The target is an acylphosphatase from the Parcubacteria group.

Target sequence: MKTRLECVISGKVQGVFFRDFIQERAFELGLTGLVSNRHDGTVSFIAEGEKPQLEKLLVAAQAGPARAEVTNIDMQWLEPIGEFFTFSVVAGRE

Starting nanobody (VHH) binder, numbered sequentially along its chain: QVQLVESGGGLVQAEGSLRLSCLVSGDVELFLLMGWYRQAPGKQREFVARISYDGRILYADSVRGRFTISKDNSKKTLYLQMGSLQPEDTAVYYCRLNSLGQYWGQGTQVTVSS

The two are predicted to dock like this:
Amino acid sequence: MKTRLECVISGKVQGVFFRDFIQERAFELGLTGLVSNRHDGTVSFIAEGEKPQLEKLLVAAQAGPARAEVTNIDMQWLEPIGEFFTFSVVAGRE
Amino acid sequence: QVQLVESGGGLVQAEGSLRLSCLVSGDVELFLLMGWYRQAPGKQREFVARISYDGRILYADSVRGRFTISKDNSKKTLYLQMGSLQPEDTAVYYCRLNSLGQYWGQGTQVTVSS
């Protein structure tokens, strides 16, 4: 059964390849969605797929890439929309 | 239902110490991040310290060297040992858990008098 997870990740998370890290892990897990930098210095993602795979993405997200320092994750579990066919990085300067 | 209950707050003289506890009750499937935040009157809630899933610890610069975060998984309890307390540490201290959701405790008041 598919579900939808939306997260906002705080800490030292921009400028450390966090978006690429999330995209790579989501792809390996068969998840669809997107990840982006926000103006407030956080990273957000939307992911859809099977709940066990989304839980594995959460474990990966809290660890982050080597130079990241995650302080907290704000998350929301939602009904899937089915709007994504891949997992994309939203380009941006931050 | 997951609940977090802080205890150990109170009034203490400057340079004193306090130990806060946060008891996690309910069925928690996953402990991703466990941490402490604080909020002084008229200010935004700010990060204090957290323990990650793999046990790595991060402190805010303002408390590094004075505060120690720890946990006891068997008791489902998070601790904050606060030393060398200053009036600027006066705040309501909140426990936070990232599981398959996020949970906040009710807060415990810490007041440091000069």

Every structure and every effect on binding described here is predicted by computation, not measured.

## Positions 33 and 50

What does L33V+R50K do to the starting binder, the first reference?

The modelled interaction gets much weaker, and the reference stays. L33 in CDR1 rests against target Q62, N72 and I73, while R50 in CDR2 hydrogen-bonds to the backbone of target V70. The shorter replacements may not reach, though the mutant has no reliable pose to confirm this.

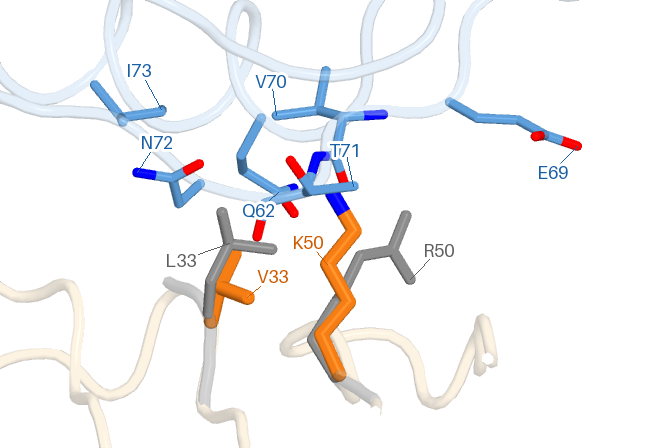
L33V+R50K laid onto the reference pose, with old side chains gray, new ones orange and target residues, including Q62, V70 and I73, blue. These views use one predicted model apiece and draw its polar contacts as dashes; the description keeps to bonds found in a majority of the models.

## Positions 29, 33 and 102

How does E29K+L33M+Q102N fare?

It scores far below the reference. In CDR1, K29 removes a negative charge near target E55 but finds no steady partner, and M33 spreads onto target V70 and T71. In CDR3, N102 keeps the hydrogen bond to the target's M75 backbone but loses glutamine's packing with D74 and M75. Binder R96 and N98 also lose packing, so a loosened CDR3 may be the cost.

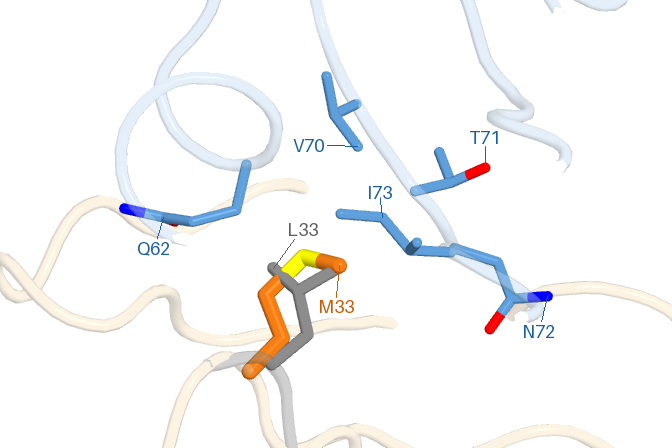
L33M beside target Q62 and V70 to I73.

## Positions 33, 99 and 102

What comes of L33T+S99Y+Q102H?

The modelled interaction weakens sharply, with no dependable pose. Threonine is smaller and more polar than L33, and histidine may not reproduce Q102's fit against target D74 and M75. S99 in CDR3 only grazes target M75, so tyrosine's part is unclear.

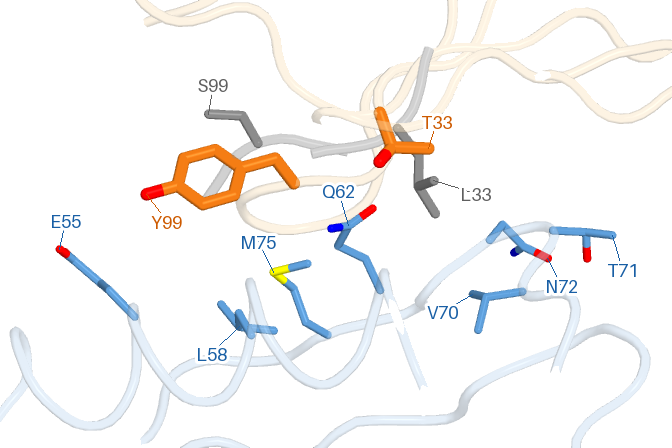
L33T and S99Y on the reference pose, near target Q62, N72 and M75.

## Positions 33, 50 and 96

Where does L33Y+R50I+R96K land?

Far below the reference, and without a trustworthy pose. R96 in CDR3 lies against target N72, hydrogen-bonds to the I73 backbone and forms a salt bridge with D74. Lysine keeps the charge but lacks arginine's flat, hydrogen-bonding head. Isoleucine cannot replace R50's hydrogen bond, and tyrosine adds bulk at 33, so any of these could contribute.

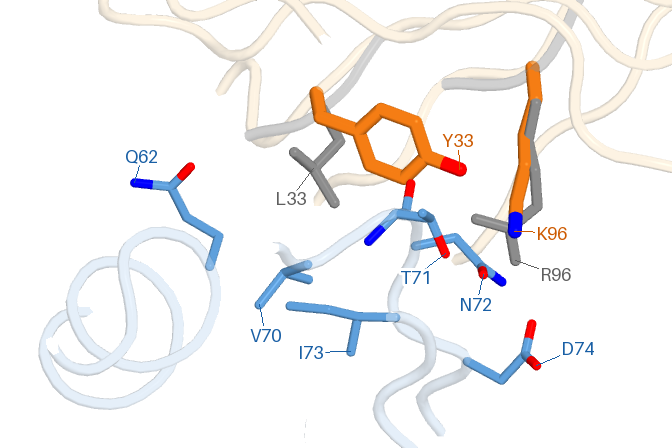
L33Y and R96K on the reference pose, with target Q62, N72, I73 and D74.

## Positions 52 and 98

What is the effect of S52T+N98S?

The mutant scores far lower and cannot be placed reliably. S52 in CDR2 merely brushes target Q62, whereas N98 in CDR3 nestles against target I73 and hydrogen-bonds to its backbone. Serine may be too short for that job.

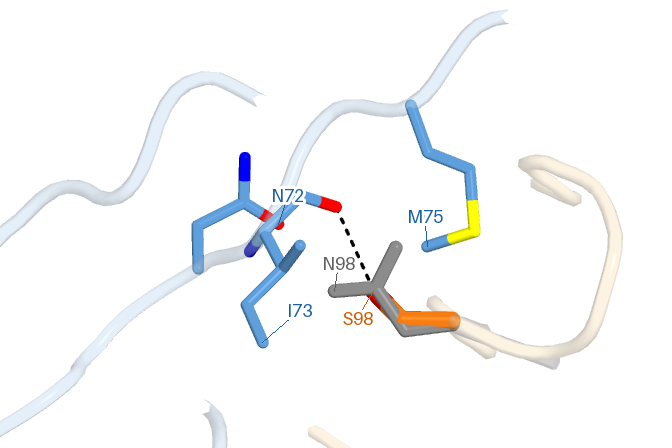
N98S beside target N72, I73 and M75.

## Positions 53, 58 and 96

How does Y53G+L58I+R96Q compare?

Its modelled interaction is much weaker. In CDR2, G53 gives up tyrosine's contacts with target V59 and Q62, while I58 meets target E69 as leucine does. Q96 hydrogen-bonds to target N72 but loses the I73 backbone bond and the D74 salt bridge, a plausible source of the drop.

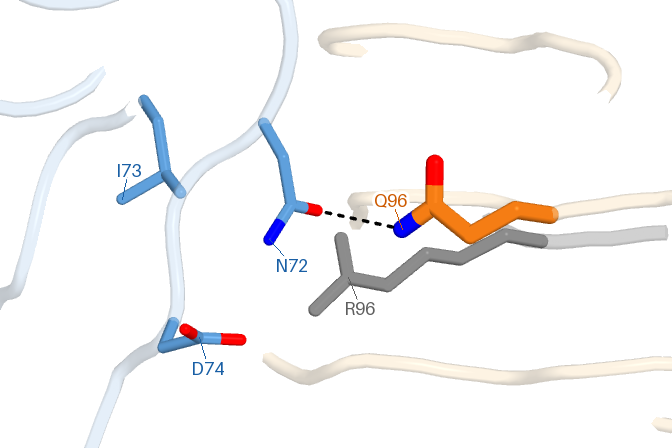
R96Q with target N72, I73 and D74.

## Positions 100 and 102

What happens with L100F+Q102F in CDR3?

The design falls far below the reference, with no clear pose. L100 leans on target E55, and its backbone hydrogen-bonds to target W77. Phenylalanine could keep such a backbone bond, but at 102 it cannot supply glutamine's side-chain bond to target M75.

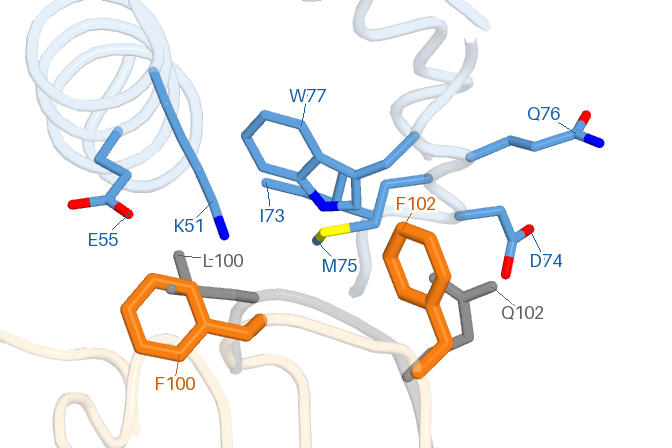
L100F+Q102F on the reference pose, near target E55, D74, M75 and W77.

## Positions 58 and 96

And L58P+R96Q?

The modelled interaction becomes far weaker and the pose uncertain. Glutamine again removes the charge facing target D74. Proline, replacing the binder leucine beside target E69, may also distort CDR2.

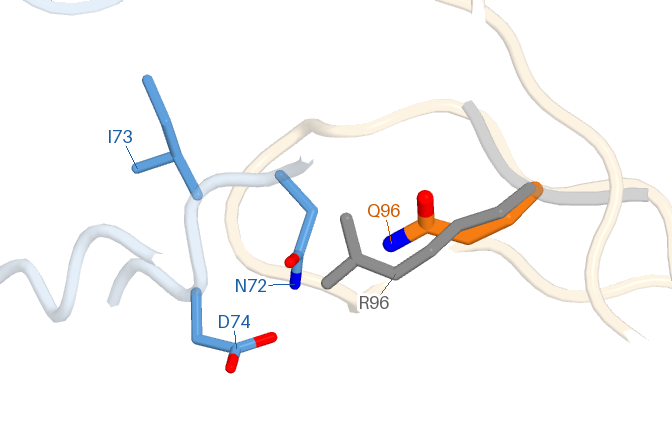
R96Q on the reference pose, facing target N72, I73 and D74.

## Positions 96 and 98

What does R96H+N98Y change?

It scores far below the reference and yields no convincing pose. Both original side chains hydrogen-bond to the backbone of target I73. A strand's backbone demands precise geometry from its partners, which these rings probably cannot match.

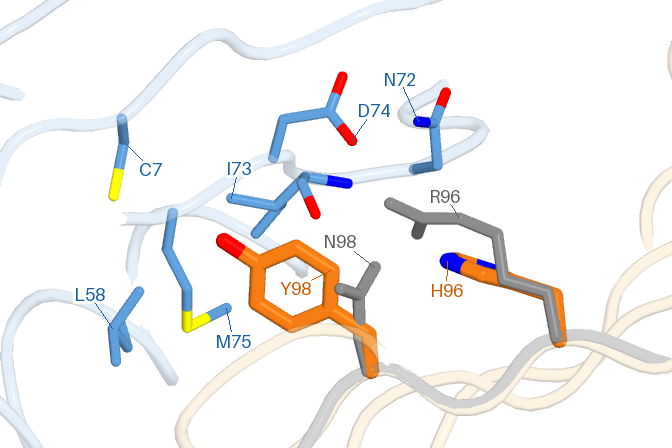
R96H+N98Y on the reference pose, with target N72 to M75.

## Positions 33, 56 and 58

How does the binder take L33N+R56L+L58I?

Its modelled interaction weakens greatly, leaving no settled pose. Asparagine puts a polar group where L33 meets target I73, and leucine cannot make the hydrogen bond from R56 in CDR2 to the target's A63 backbone. L58I preserves contact with target E69 in an earlier mutant, so it seems less suspect.

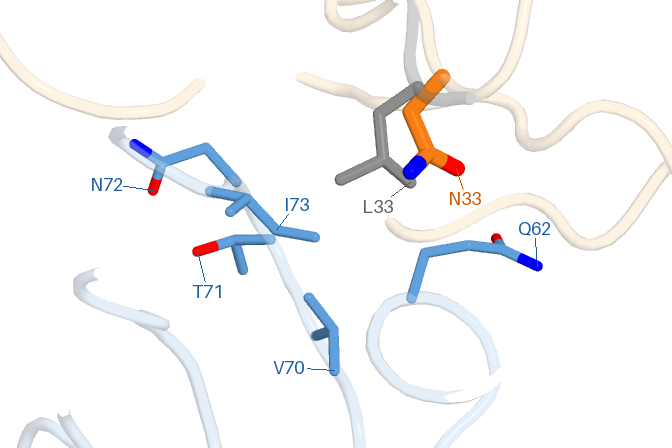
L33N on the reference pose, near target Q62, N72 and I73.

## Positions 52, 56 and 100

What follows from S52M+R56K+L100P?

The mutant scores far lower, and its placement is unreliable. Proline lacks a backbone NH and restricts the loop, which could break the bond between binder position 100 and target W77. Added bulk at 52 and a shorter reach at 56 may matter too.

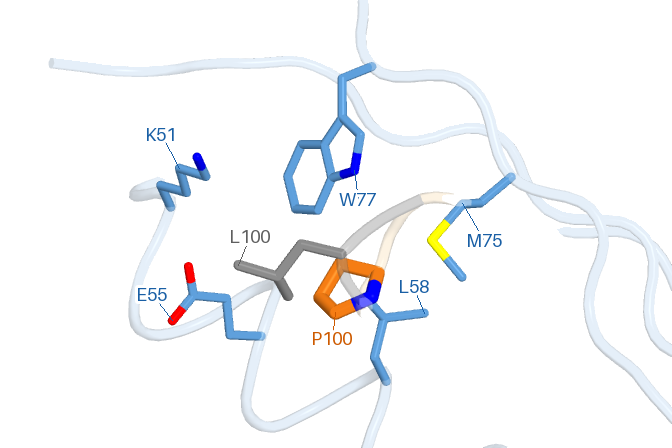
L100P on the reference pose, beside target E55, M75 and W77.

## Positions 29, 32 and 100

What does E29K+L32M+L100F do?

The modelled interaction gets stronger, and this mutant becomes the reference. K29 turns a like-charge encounter with target E55 into a salt bridge. F100 keeps the contact with target E55 and the backbone bond to W77, and its larger ring also reaches V59. M32 in CDR1 holds target V59 and Q62 but lets go of target L58.

Better charge pairing and fuller cover of the helix are plausible reasons, though no substitution is isolated. E29K and L100F both appear in earlier low-scoring mutants, so their company matters.

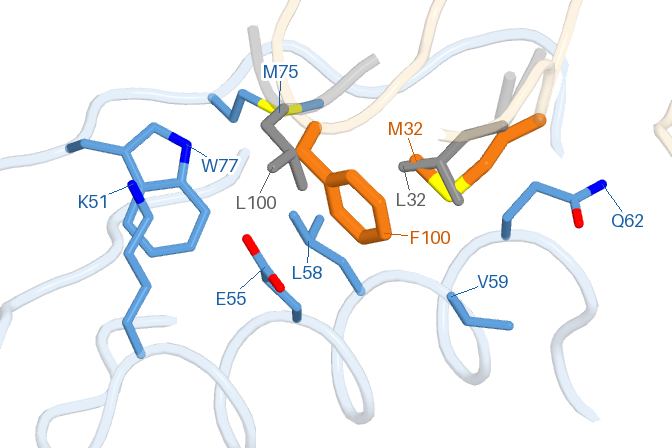
L100F and L32M with target E55, L58, V59, Q62 and W77.

## Positions 98, 100 and 101

How does N98F+F100Y+G101M compare?

It scores far below the new reference, without a dependable pose. F98 cannot make asparagine's hydrogen bond to target I73. Y100 adds a hydroxyl to the ring by target V59, and replacing G101, which only skims target M75, may stiffen CDR3.

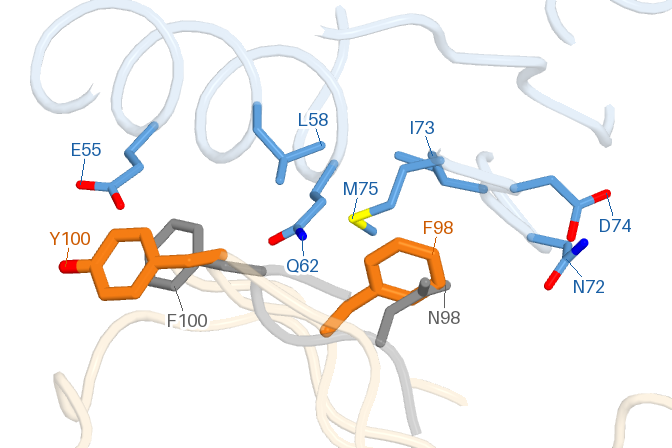
F100Y and N98F near target E55, L58, I73 and M75.

## Positions 33 and 96

What about L33S+R96G?

The modelled interaction is far weaker, and no firm pose emerges. These small residues probably leave gaps where L33 meets target Q62 and N72 and where R96 engages target N72, I73 and D74.

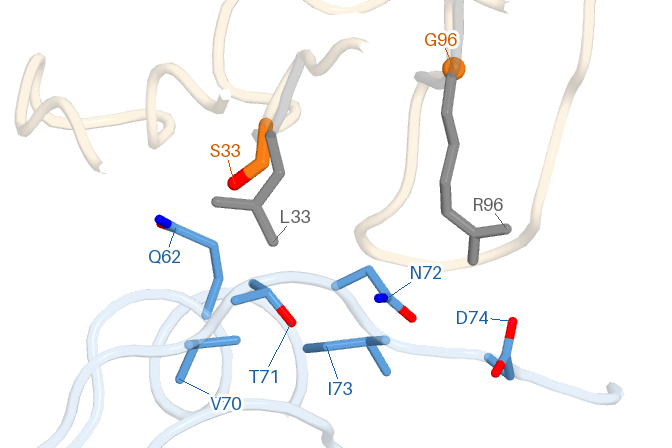
L33S+R96G on the reference pose, with target Q62, N72, I73 and D74.

## Positions 32 and 53

Where does M32W+Y53F leave the design?

Far below the reference, despite new contacts. W32 trades methionine's packing with target V59 and Q62 for target E55, L58 and M75, and both W32 and F53 make backbone hydrogen bonds to target Q62. Elsewhere, binder L58, R96 and F100 gain contacts, but L33 leaves target Q62, framework Y37 loses its bond to target N72, and R96 loses its bond to target I73. The large tryptophan may push the interface out of register.

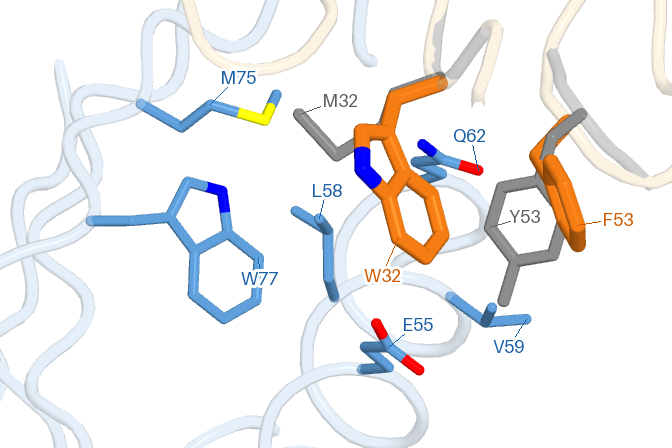
M32W+Y53F, with the old binder laid onto the new pose, near target E55, L58, Q62 and M75.

## Positions 56 and 100

What results from R56K+F100L?

A much weaker modelled interaction. K56 loses arginine's bond to the target's A63 backbone, and L100 keeps target E55 and W77 but no longer reaches V59. Binder L33 and Y37 also disengage from target N72, although R96 gains a bond there. This fits a benefit from the ring at 100, but R56K could share the blame.

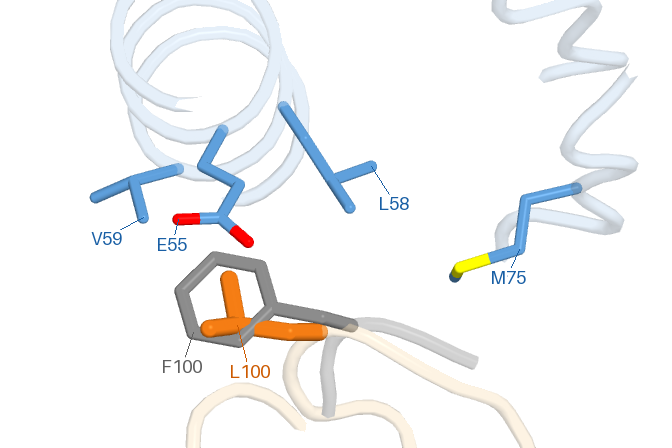
F100L beside target E55, L58, V59 and M75.

## Positions 32, 56 and 100

How does M32L+R56K+F100S turn out?

It scores far below the reference. S100 retains the backbone bond to target W77 but none of the packing with E55 and V59, suggesting that the side chain matters as well. K56 again has no steady partner, and L32 exchanges target Q62 for target L58. Binder L33 gains target I73, and R96 bonds to target N72 while Y37 ceases to.

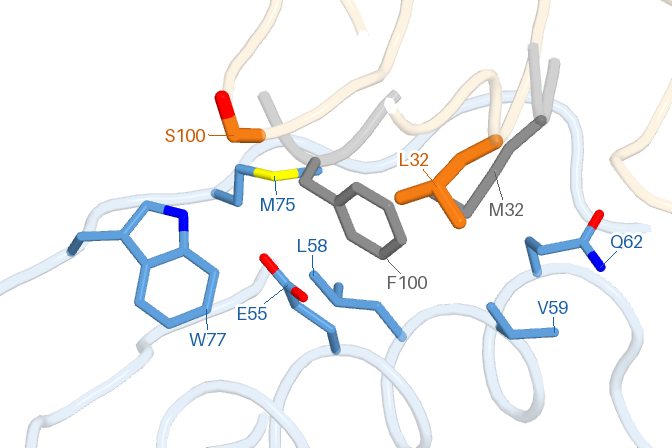
F100S and M32L with target E55, L58, V59, Q62 and W77.

## Positions 52 and 53

What happens with S52T+Y53G in CDR2?

The mutant scores above the reference and replaces it. T52, like serine, only brushes target Q62. Y53 scarcely reaches that residue in the outgoing reference, and G53 has no steady contact, so local contacts do not explain the gain. Binder M32 now also meets target L58, perhaps because removing the ring lets it settle. The earlier drops involving S52T or Y53G may therefore stem from their companions or the different background.

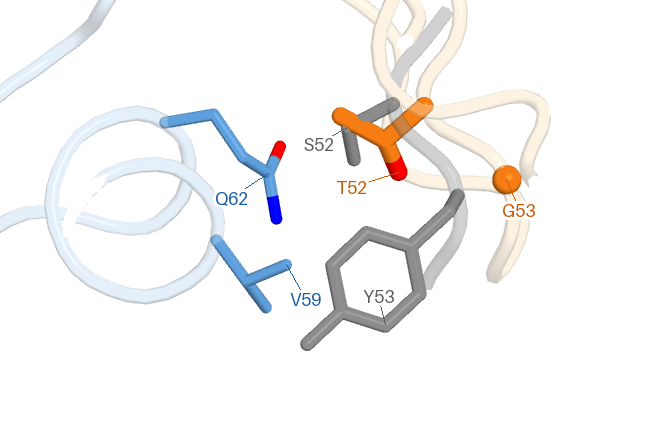
S52T+Y53G near target V59 and Q62.

## Positions 30 and 99

What is the effect of L30F+S99H?

The modelled interaction gets much weaker, so the reference stands. L30 in CDR1 only grazes target V59, as S99 does target L58 and M75. Rings might crowd these spots or reshape the loops, but without a reliable pose the cause stays open.

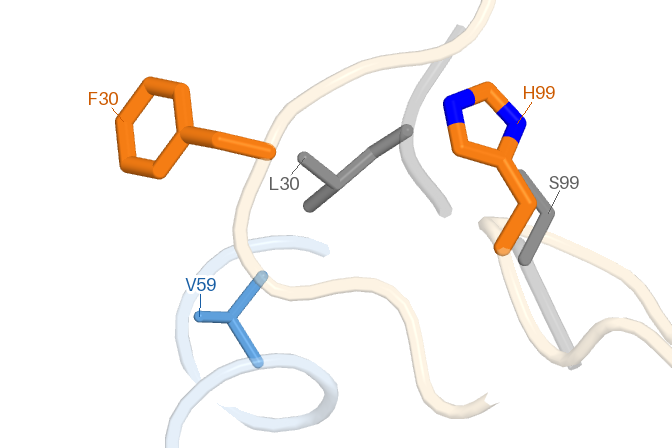
L30F+S99H with target V59.

## The resulting design

The best-scoring design carries E29K+L32M+S52T+Y53G+L100F, and its interface is predicted with confidence.

Final sequence: QVQLVESGGGLVQAEGSLRLSCLVSGDVKLFMLMGWYRQAPGKQREFVARITGDGRILYADSVRGRFTISKDNSKKTLYLQMGSLQPEDTAVYYCRLNSFGQYWGQGTQVTVSS

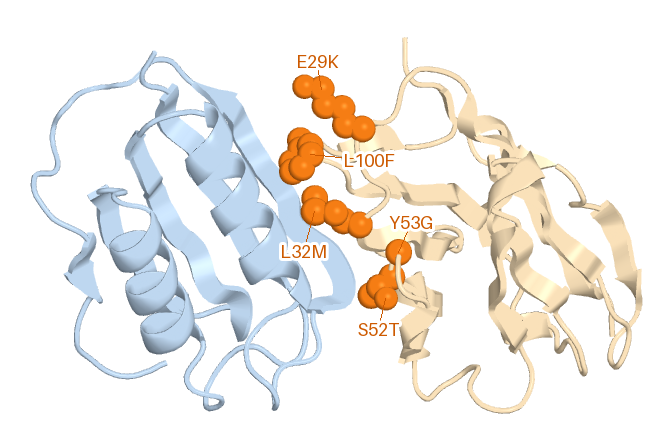
The whole final complex, with the target pale blue, the binder pale orange and side chains that differ from the start as orange spheres.

## What does this target want from a binder?

Along the target strand from V70 to W77, the predictions favor precisely placed polar groups. Binder R50 bonds to the backbone of target V70, R96 and N98 to that of I73, and Q102 to that of M75, while R96 also pairs with target D74. Around them, binder L33 and Y37 meet target N72, framework F47 covers target T71, and binder L58 rests on target E69.

Against the target helix bearing E55, L58, V59 and Q62, they favor hydrophobic side chains: flexible methionine at binder position 32 and phenylalanine at 100, whose backbone also bonds to target W77. Threonine and glycine are favored together at 52 and 53. Lysine at 29 avoids a like charge near target E55, although neither its salt bridge nor R56's bond to target A63 is among the final design's main contacts.

The predictions disfavor mutants that replace binder L33, R50, R56, R96, N98 or Q102, even conservatively, as well as those that shrink 100, put tryptophan at 32 or add rings at 30 or 99. Because every mutant combines substitutions, these cautions are firmer for the combinations than for any single position.